# Designing an antibody Fv against a response regulator receiver domain

The target is the receiver domain of a putative signal transduction response regulator from Nitrososphaeria.

Target sequence: MRLDSVLSDQTKNTSSNNNQNRLMIVDDETDLLFVYKKALELTGMEIFTFDSPDLAFKEFIENSEKYSLLLTDMRMPSMNGYELINKVKAIRPEIKIILISAYNITQDEINRNLDPTSKIDGLICKPIGLERLREIINECLIMNN

Starting Fv, numbered sequentially along each chain: VH: QVQLQESGAELVRPGASVKLSCKASGYNFTNSYTNWVKQRPGQGLEWIGNIYAKNGNTNYNQKFKDKATLTVDKSSNTAYIQLSSPTSEDSAVYYCTRGGAPLQYWGQGTTLTVSA VL: DIQLTQSPALMSASPGEKVTMTCSASSSVNSVYWYQQKPRSSPKPWIYLTDYLGSGVPARFSGSGSGTSYSLTISSMEAEDAATYYCQQGDIYTSTFGGGTKLELK

This is the structural model for those sequences.
């Protein structure tokens, strides 16, 4: 409630036949997911967080049409962010992708690990402030609507 | 609810151009690929091509490049397939679908019959 | 272009039997998708990316494979599983289907 006092005054994505934006956030750091969820939830977006990329992908198969954006960490056990992006983009090539990393990722690394059709829309290096994260997400969603 | 509602059955003479429609609802049609798939009676599925509604870009199965033309009307959330110079080989059920690599959502199909 | 060959074209199984059908690619592919189609109905997505079951698909179904060889398995046939199954591979630029395997209840 405190984080959305300004942000809740707008119908953020209800213009022109749009459904509410649903964001998938995947990161094995559970405390970080909680912080992201609370900060972003108050903007009127639906925020679904997962600390398991396998469970995230199973959810995505069942509800792929409802998601507007995937925000994923790069390093995760079992399935890294590149693998998750490739799977999600195979089903919905138009979905927006933001990759978050603790390290500076080079374009060469992206080219080697992502399929040619798996373009990303944003690359963020941790740490990132919650206001800046909100801005990047909104820009990503607005520019391609 | 994602829905793809296709136009009704068509009976046409050989050579008479025909245009089938697919009205989409329940998702962002403008930012989506719509595919078309052909199925002849008692036979398998053939991917014809797709169109990205936002910019009208198309990808075609080479087999259908000179047969089918895919278009969209974004204002009505409707995709179209036009078949040129139909022959009896074009008699089939035509499905519209939404999806990337997998075709997740399917219309009910439109039966086209090309009479002799 | 990549050709997908499904075998067998037609098969029968009694309730409770294990069923396996195959999809062979003319060259290596990353993954396949499976569809179930019943008479007078549209195909339904059944298995994604080789081994991820679609929504509502019973757990008796599984998929496996890599490279040029893929399979769909039903651990114990049920009457409702009688249908034609298609495999598919591709992306937004090109897509191909196998010829289908018709599975009948014996």
């Amino acid at each position: 409630m405190r984080l959305d006092s300004v942000l809740s005054d707008q119908t953020k994505n209800t213009s022109s036949n749009n459904n509410q934006n649903r964001l998938m956030i995947v990161d094995d750091e559970t405390d970080l997911l909680f912080v992201y969820k609370k900060a972003l939830e108050l903007t009127g977006m639906e925020i679904f967080t997962f600390d398991s990329p396998d469970l995230a992908f199973k959810e995505f198969i069942e509800n792929s049409e409802k998601y507007s954006l995937l925000l994923t960490d790069m390093r995760m056990p079992s399935m890294n962010g590149y693998e998750l992006i490739n799977k999600v983009k195979a089903i919905r090539p138009e979905i927006k992708i933001i990759l978050i990393s603790a390290y500076n990722i080079t374009q060469d690394e992206i080219n080697r690990n992502l399929d040619p059709t798996s373009k990303i829309d944003g690359l963020i290096c941790k740490p990132i402030g919650l206001e800046r994260l909100r801005e990047i997400i909104n820009e990503c969603l607005i520019m391609n609507n | 609810q994602v829905q793809l509602q296709e136009s009704g059955a068509e009976l046409v003479r050989p050579g008479a151009s025909v245009k089938l429609s697919c009205k989409a609802s329940g998702y962002n049609f403008t930012n989506s690929y719509t595919n078309w798939v052909k199925q002849r009676p008692g036979q398998g599925l053939e991917w014809i091509g797709n169109i990205y509604a936002k910019n009208g870009n198309t990808n075609y199965n080479q087999k259908f490049k000179d047969k089918a033309t895919l278009t969209v009307d974004k204002s009505s959330n409707t995709a179209y397939i036009q078949l040129s110079s139909p022959t009896s080989e074009d008699s089939a059920v035509y499905y519209c679908t939404r999806g990337g690599a997998p075709l997740q959502y399917w219309g009910q199909g439109t039966t086209l019959t090309v009479s002799a | 272009d990549i050709q997908l060959t499904q075998s067998p074209a037609l098969m029968s199984a009694s309730p409770g039997e294990k069923v396996t059908m195959t999809c062979s690619a003319s060259s290596s592919v990353n993954s396949v998708y499976w569809y179930q189609q019943k008479p007078r109905s549209s195909p339904k997505p059944w298995i994604y990316l080789t081994d991820y079951l679609g929504s509502g698909v019973p757990a008796r179904f599984s998929g496996s494979g890599s490279g040029t060889s893929y399979s769909l398995t039903i651990s114990s046939m049920e009457a409702e599983d009688a249908a034609t199954y298609y495999c598919q591979q591709g992306d937004i630029y090109t897509s191909t289907f196998g010829g289908g395997t018709k599975l009948e209840l014996k």

All structures and effects on binding described here come from computation rather than measurement.

## The VH loops and their VL neighbours

What happens when VH P102G is combined with VL Y48W? The modelled interaction gets far weaker. In the starting design, VH P102 rests against target I91 and VL Y48 against target I61, but the variant cannot be placed reliably. Glycine may loosen the loop, or tryptophan may be too bulky.

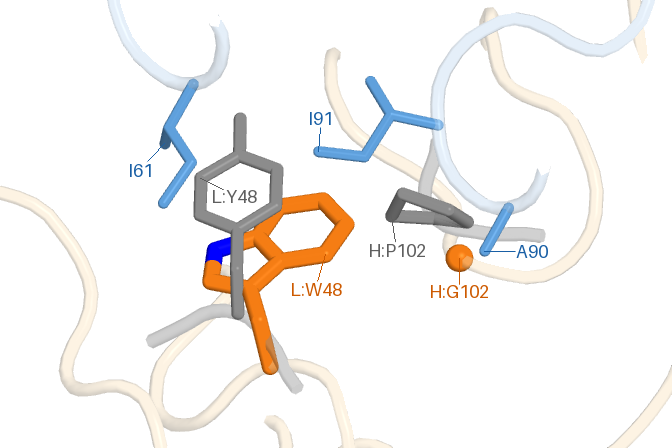
VL Y48W and VH P102G near target I61, A90 and I91, with old side chains in gray, new ones in orange and target residues in blue. Only one of the repeated predictions is pictured each time, with dashes for its possible hydrogen bonds; a bond that most other predictions lack is treated as absent in the text.

How does the starting design respond to VH G99S with VL Y33H? Computed binding goes down sharply. VH G99 only grazes target I91, as VL Y33 does target A90, so their contacts do not explain why the variant has no dependable binding mode.

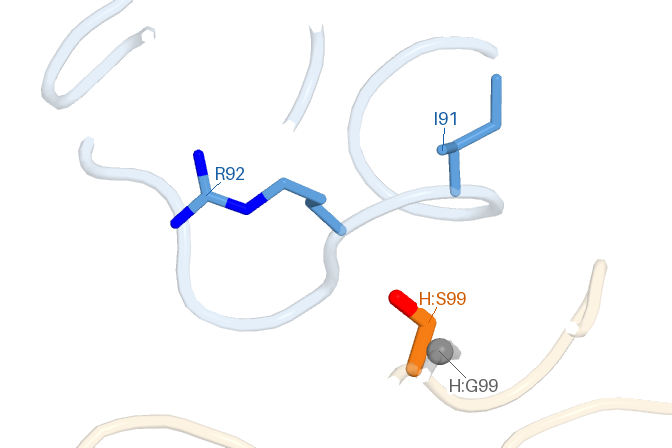
VH G99S beside target I91 and R92, with the variant laid onto the earlier design's pose.

What about VH S32E together with VH Y105G? This variant ranks far lower than the start and yields no trustworthy complex. Glycine cannot make the side-chain hydrogen bond from VH Y105 to target E65. VH S32 lies close to target E94, so a glutamate there may also bring charge repulsion.

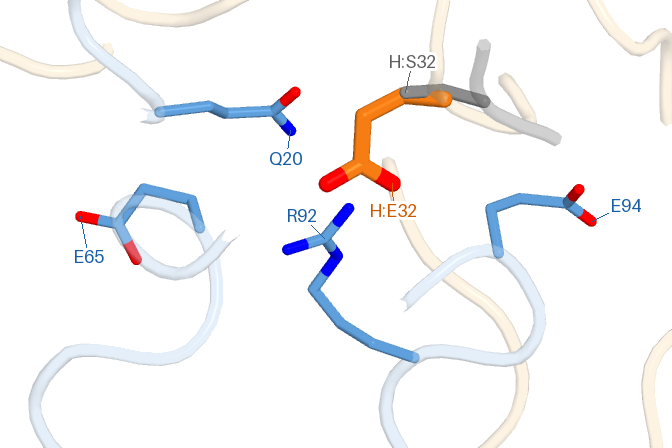
VH S32E among target Q20, E65, R92 and E94.

Where do VH Y33L and VH Y105N take the design? The pair is predicted to be strongly deleterious, and its placement is uncertain. Originally, VH Y33 lies against target P93 while VH Y105 hydrogen-bonds to target E65. Leucine lacks the flat face that suits a proline ring, and asparagine may be too short to reach the glutamate.

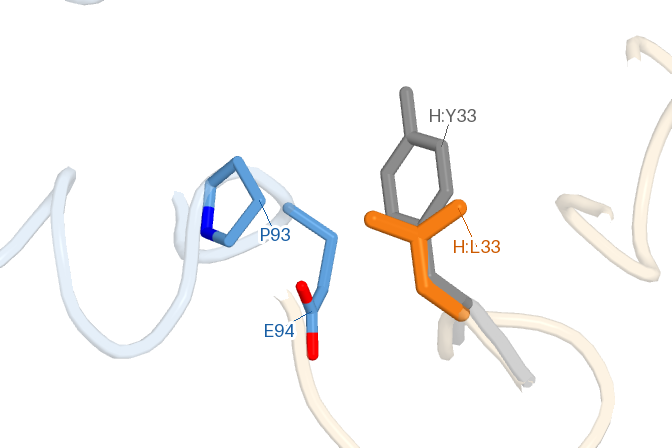
VH Y33L near target P93 and E94, with the variant superimposed on the earlier design's pose.

What follows from VH K54R with VH P102I? The variant scores above the start and becomes the current lead, carrying both substitutions forward. VH K54 only brushes target M143 and N144, whereas the arginine settles against N144. VH I102 keeps the proline's contact with target I91, now with a branched hydrocarbon side chain. Closer packing at either site could account for the gain.

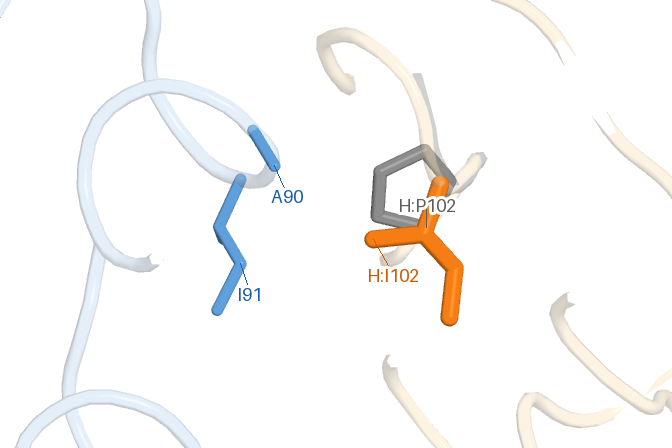
VH P102I beside target A90 and I91.

How does the current lead fare with VH Y27L and VL Y48L? Computed binding goes down steeply. In the lead, VH Y27 leans on target E65, and VL Y48 spans target I61 and I91. Leucine is shorter and may cover these surfaces poorly, although the variant offers no reliable structure in which to check.

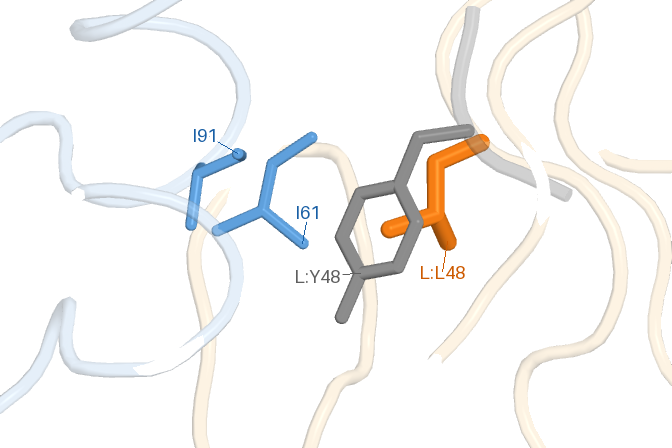
VL Y48L with target I61 and I91.

## CDR-H3 and the target around I91

What do VH G100H and VH A101S do together? They make the modelled interaction much weaker, leaving no well-defined complex. In the current lead, VH G100 and A101 form main-chain hydrogen bonds with the backbone of target I91 and A90, respectively, and the alanine also nestles against A90. So close an approach may leave little room for histidine, and serine may suit the nonpolar contact less well.

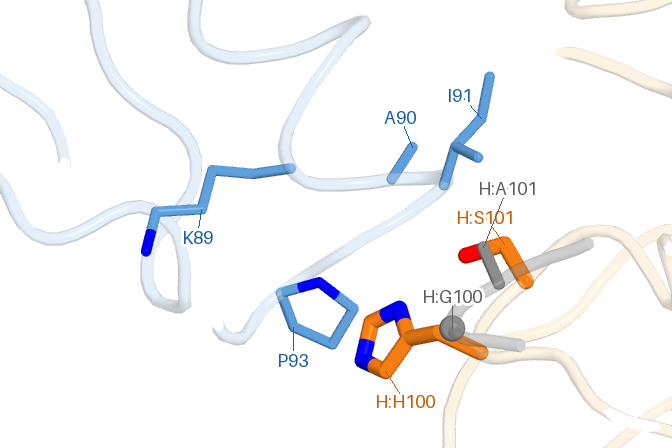
VH G100H and A101S near target K89, A90, I91 and P93.

And if VH G100V is paired with VH Y52I? That variant scores far below the current lead, with no secure placement. VH Y52 has only marginal contact with target E94 and N145, while VH G100 bonds to the backbone of target I91. Valine keeps the main-chain groups needed for that bond, but its branching may distort the loop that presents them.

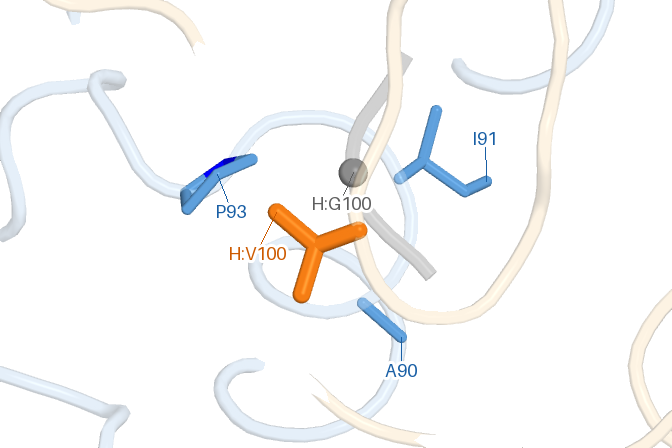
VH G100V beside target A90, I91 and P93.

What is the effect of VH R98N with VH Y105W? The pair is predicted to be neutral, so the current lead stays. VH R98 touches target E65 and R92, putting two positive charges close together; asparagine instead hydrogen-bonds to R92. Tryptophan at VH 105 lies against target E65, as the tyrosine does. Relief of the repulsion may be offset by the loss of arginine's attraction to nearby glutamates.

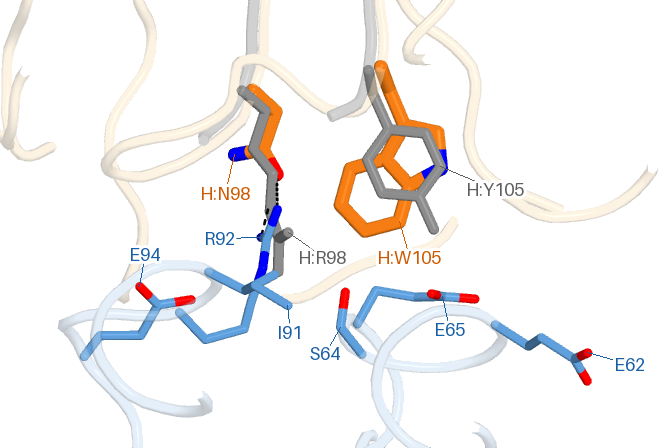
VH R98N and Y105W with target residues including S64, E65, R92 and E94.

## CDR-H1 and the VL contacts

How do VH Y27L and VH S32P compare with the current lead? They rank far lower, and no convincing complex emerges. Leucine removes the ring that meets target E65. VH S32 hardly reaches target E94, so any harm from proline more plausibly comes from constraining the CDR-H1 backbone.

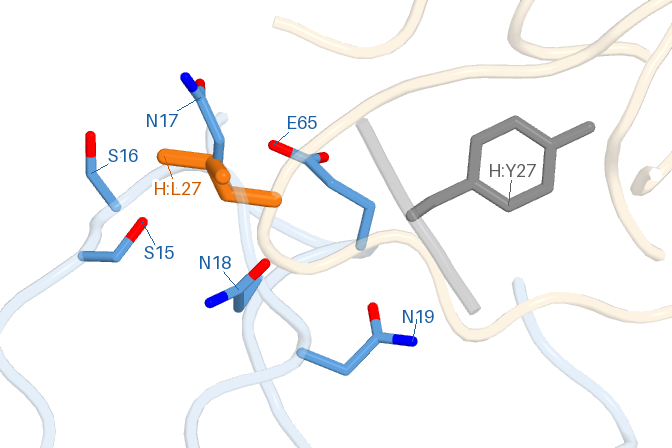
VH Y27L near target S15 to N19 and E65, with the variant laid onto the earlier design's pose.

What about VH S32G, accompanied by VL Y93Q? Computed binding goes up, and this variant becomes the current lead. The direct contacts explain little: VH 32 still just skims target E94, and VL 93 still rests on target T117. Elsewhere, VL Y52 gains contact with target D54, and VH R98 stops pressing against the like-charged target R92. A small resettling of the interface may be responsible.

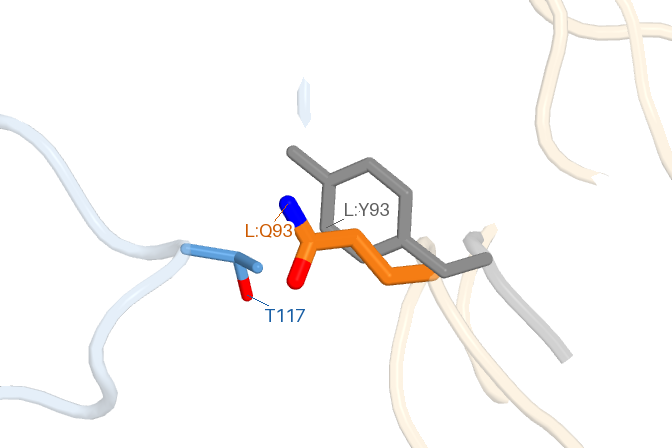
VL Y93Q beside target T117.

Where does VH N31S with VL Y48L land? It scores below the current lead. VH 31 stays at the fringe of target E94 with either side chain. Leucine at VL 48 keeps target I61 but no longer reaches I91, and VL Y52 loses its packing against target D54 and K58. This suggests that tyrosine's reach helps seat VL across the two isoleucines.

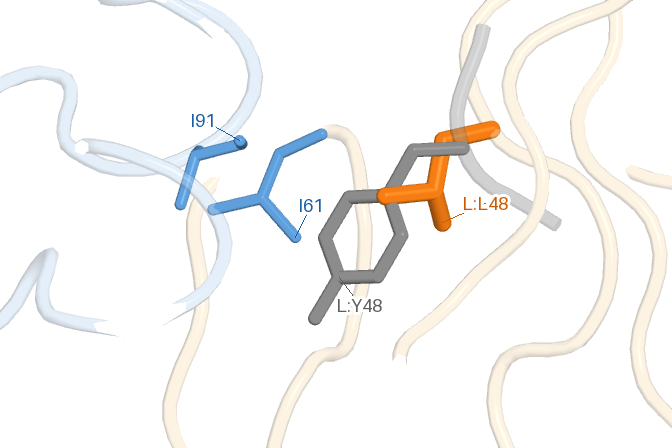
VL Y48L next to target I61 and I91.

What happens with VH G100V and VL Y52E? The modelled interaction gets weaker. VL Y52 covers target D54, F57, K58 and I61 and hydrogen-bonds to D54; glutamate, probably a poor match for this partly hydrophobic surface, keeps only I61. At VH 100, valine trades the backbone bond to target I91 for contact with target P93.

The binder also shifts. VH N28 gains hydrogen bonds to target N19 and N21, but VH Y33 leaves target P93, VH R98 loses its salt bridge to target E94, and VH A101 loses its backbone bond to target A90. The new contacts apparently do not repay these losses.

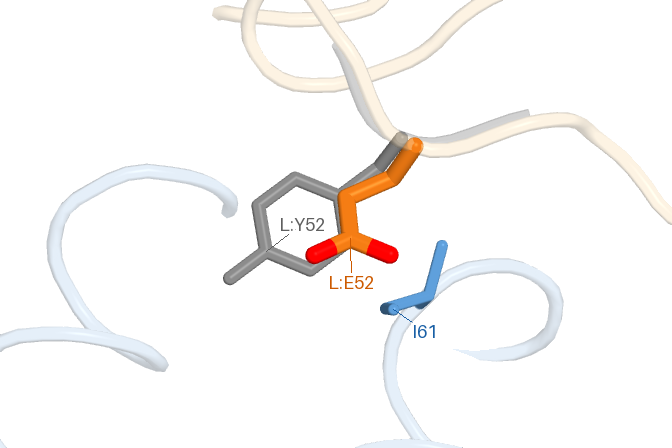
VL Y52E near target I61, with the old binder laid onto the new pose.

## The VH contacts around target S64 and E94

What comes of VH Y33H together with VH Q104R? The pair is predicted to be beneficial, and both substitutions join the current lead. Where tyrosine lies on target P93, histidine engages target E94 through packing and hydrogen bonds, including a backbone bond. VH R104 preserves the glutamine's hydrogen bonds to target S64 and the backbone of I61.

Meanwhile, VH Y52 gains contact with target E94, and VL D91 with target T117. The hydrogen bonds from VH G100 to target I91 and from VL Y52 to target D54 disappear, as does the packing of VL Y48 on target I61. The fuller engagement of target E94 plausibly outweighs this, though the arginine may contribute too.

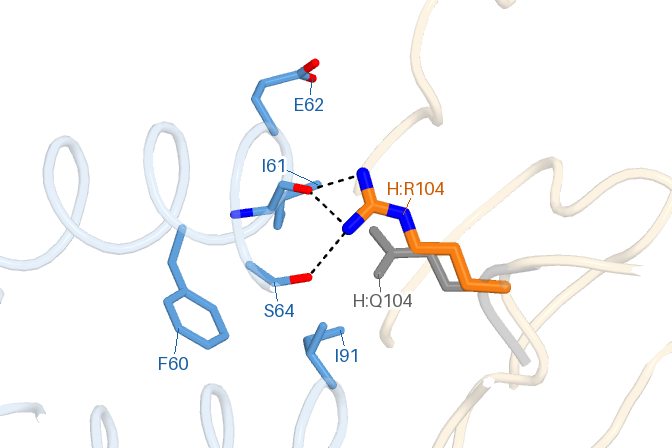
VH Q104R among target F60, I61, E62, S64 and I91.

How does VH Y27F with VH G100N rank? Much lower than the current lead, with no reliable bound arrangement. Phenylalanine keeps the ring that meets target E65 but drops the hydroxyl. VH G100 now only skirts target A90, I91 and P93, so any value it has probably lies in its small size or backbone freedom. Either substitution could be responsible.

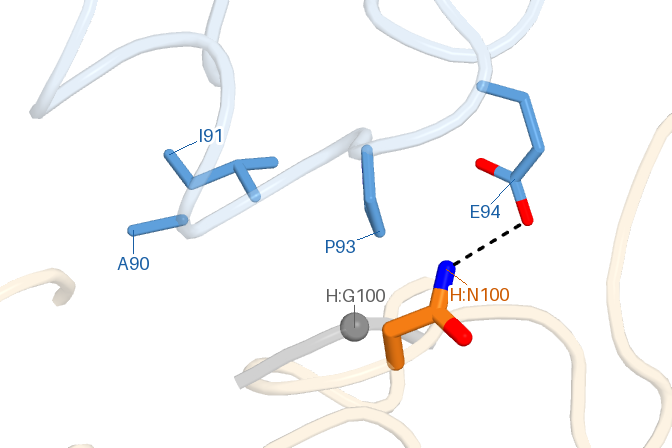
VH G100N near target A90, I91, P93 and E94.

What if VH H33Y and VH R54K restore the starting residues at those sites? Computed binding goes down. Tyrosine touches target P93 and E94 and retains the backbone hydrogen bond, but loses histidine's other bond to E94. Lysine scarcely reaches target N144, where arginine both packs and bonds to the backbone. Both lost hydrogen bonds may matter.

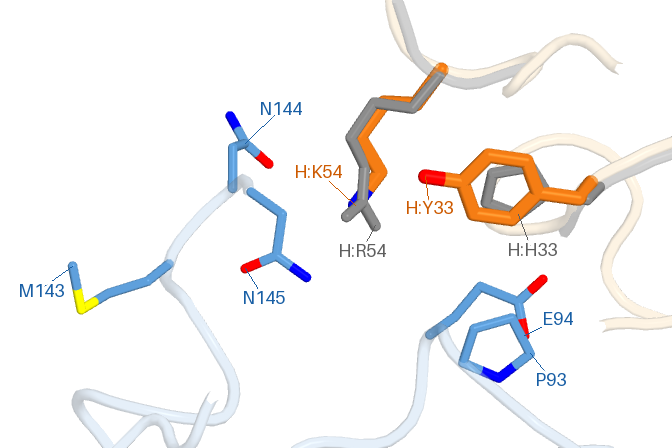
VH H33Y and R54K with target P93, E94, M143, N144 and N145.

And what if VH H33Y comes with VH N31R? The variant scores below the current lead. Tyrosine returns to target P93 and gives up the bonds to E94, which also loses contact with VH Y52. Arginine exchanges asparagine's hydrogen bond to target Q20 for bonds to target N144 and the M143 backbone, but approaches the positive target K96. Since both variants restoring tyrosine rank lower, histidine seems preferable, although it is never changed alone.

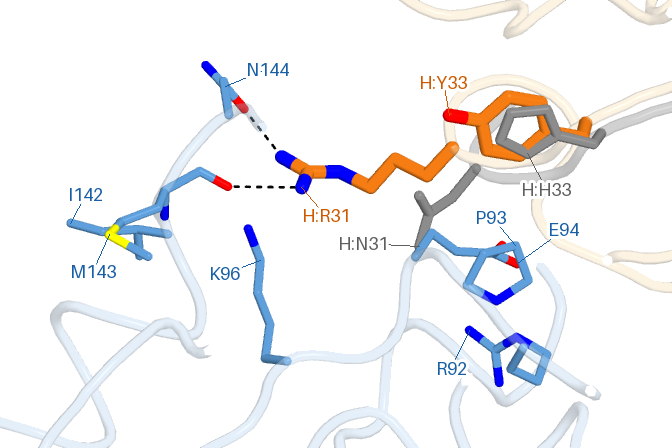
VH N31R and H33Y with target residues including P93, E94, K96, M143 and N144.

## The whole interface

The best design carries VH S32G, Y33H, K54R, P102I and Q104R, plus VL Y93Q. It ranks far higher than the start, and its interface is predicted with confidence.

Final sequence: VH: QVQLQESGAELVRPGASVKLSCKASGYNFTNGHTNWVKQRPGQGLEWIGNIYARNGNTNYNQKFKDKATLTVDKSSNTAYIQLSSPTSEDSAVYYCTRGGAILRYWGQGTTLTVSA VL: DIQLTQSPALMSASPGEKVTMTCSASSSVNSVYWYQQKPRSSPKPWIYLTDYLGSGVPARFSGSGSGTSYSLTISSMEAEDAATYYCQQGDIQTSTFGGGTKLELK

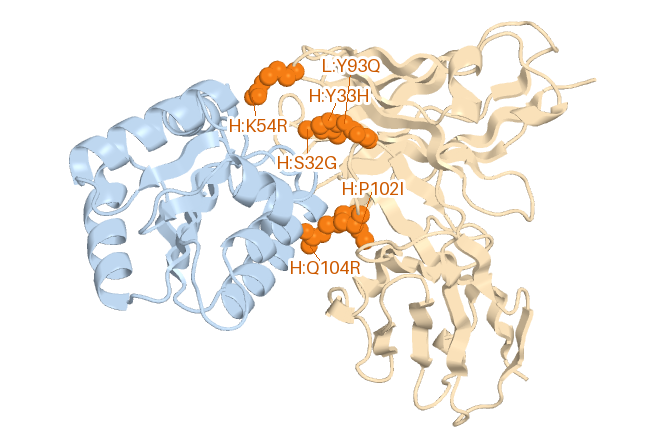
The final complex, with the target in pale blue, the binder in pale orange and side chains that differ from the start as orange spheres.

So what does this target want from a binder? Because the substitutions come in pairs, preferences at single positions remain inferences. The predictions favor hydrophobic cover for target F57, I61 and I91, supplied by isoleucine at VH 102, leucine at VL 49 and tyrosines at VL 48 and 52. Beside this patch they favor small residues, VH G100 and A101, which let the loop backbone approach target A90.

On the polar surfaces, they favor histidine at VH 33 for target E94, arginine at VH 54 for target N144, and a hydrogen-bonding side chain at VH 104 for target S64. Near target E65, they favor tyrosine at VH 27 and an aromatic ring at VH 105. Glycine at VH 32 and glutamine at VL 93 do well together.

The predictions argue against adding a side chain at VH 100, placing glutamate or proline at VH 32, putting an acid at VL 52, or trading the rings at VH 27, VH 105 and VL 48 for smaller, nonaromatic side chains.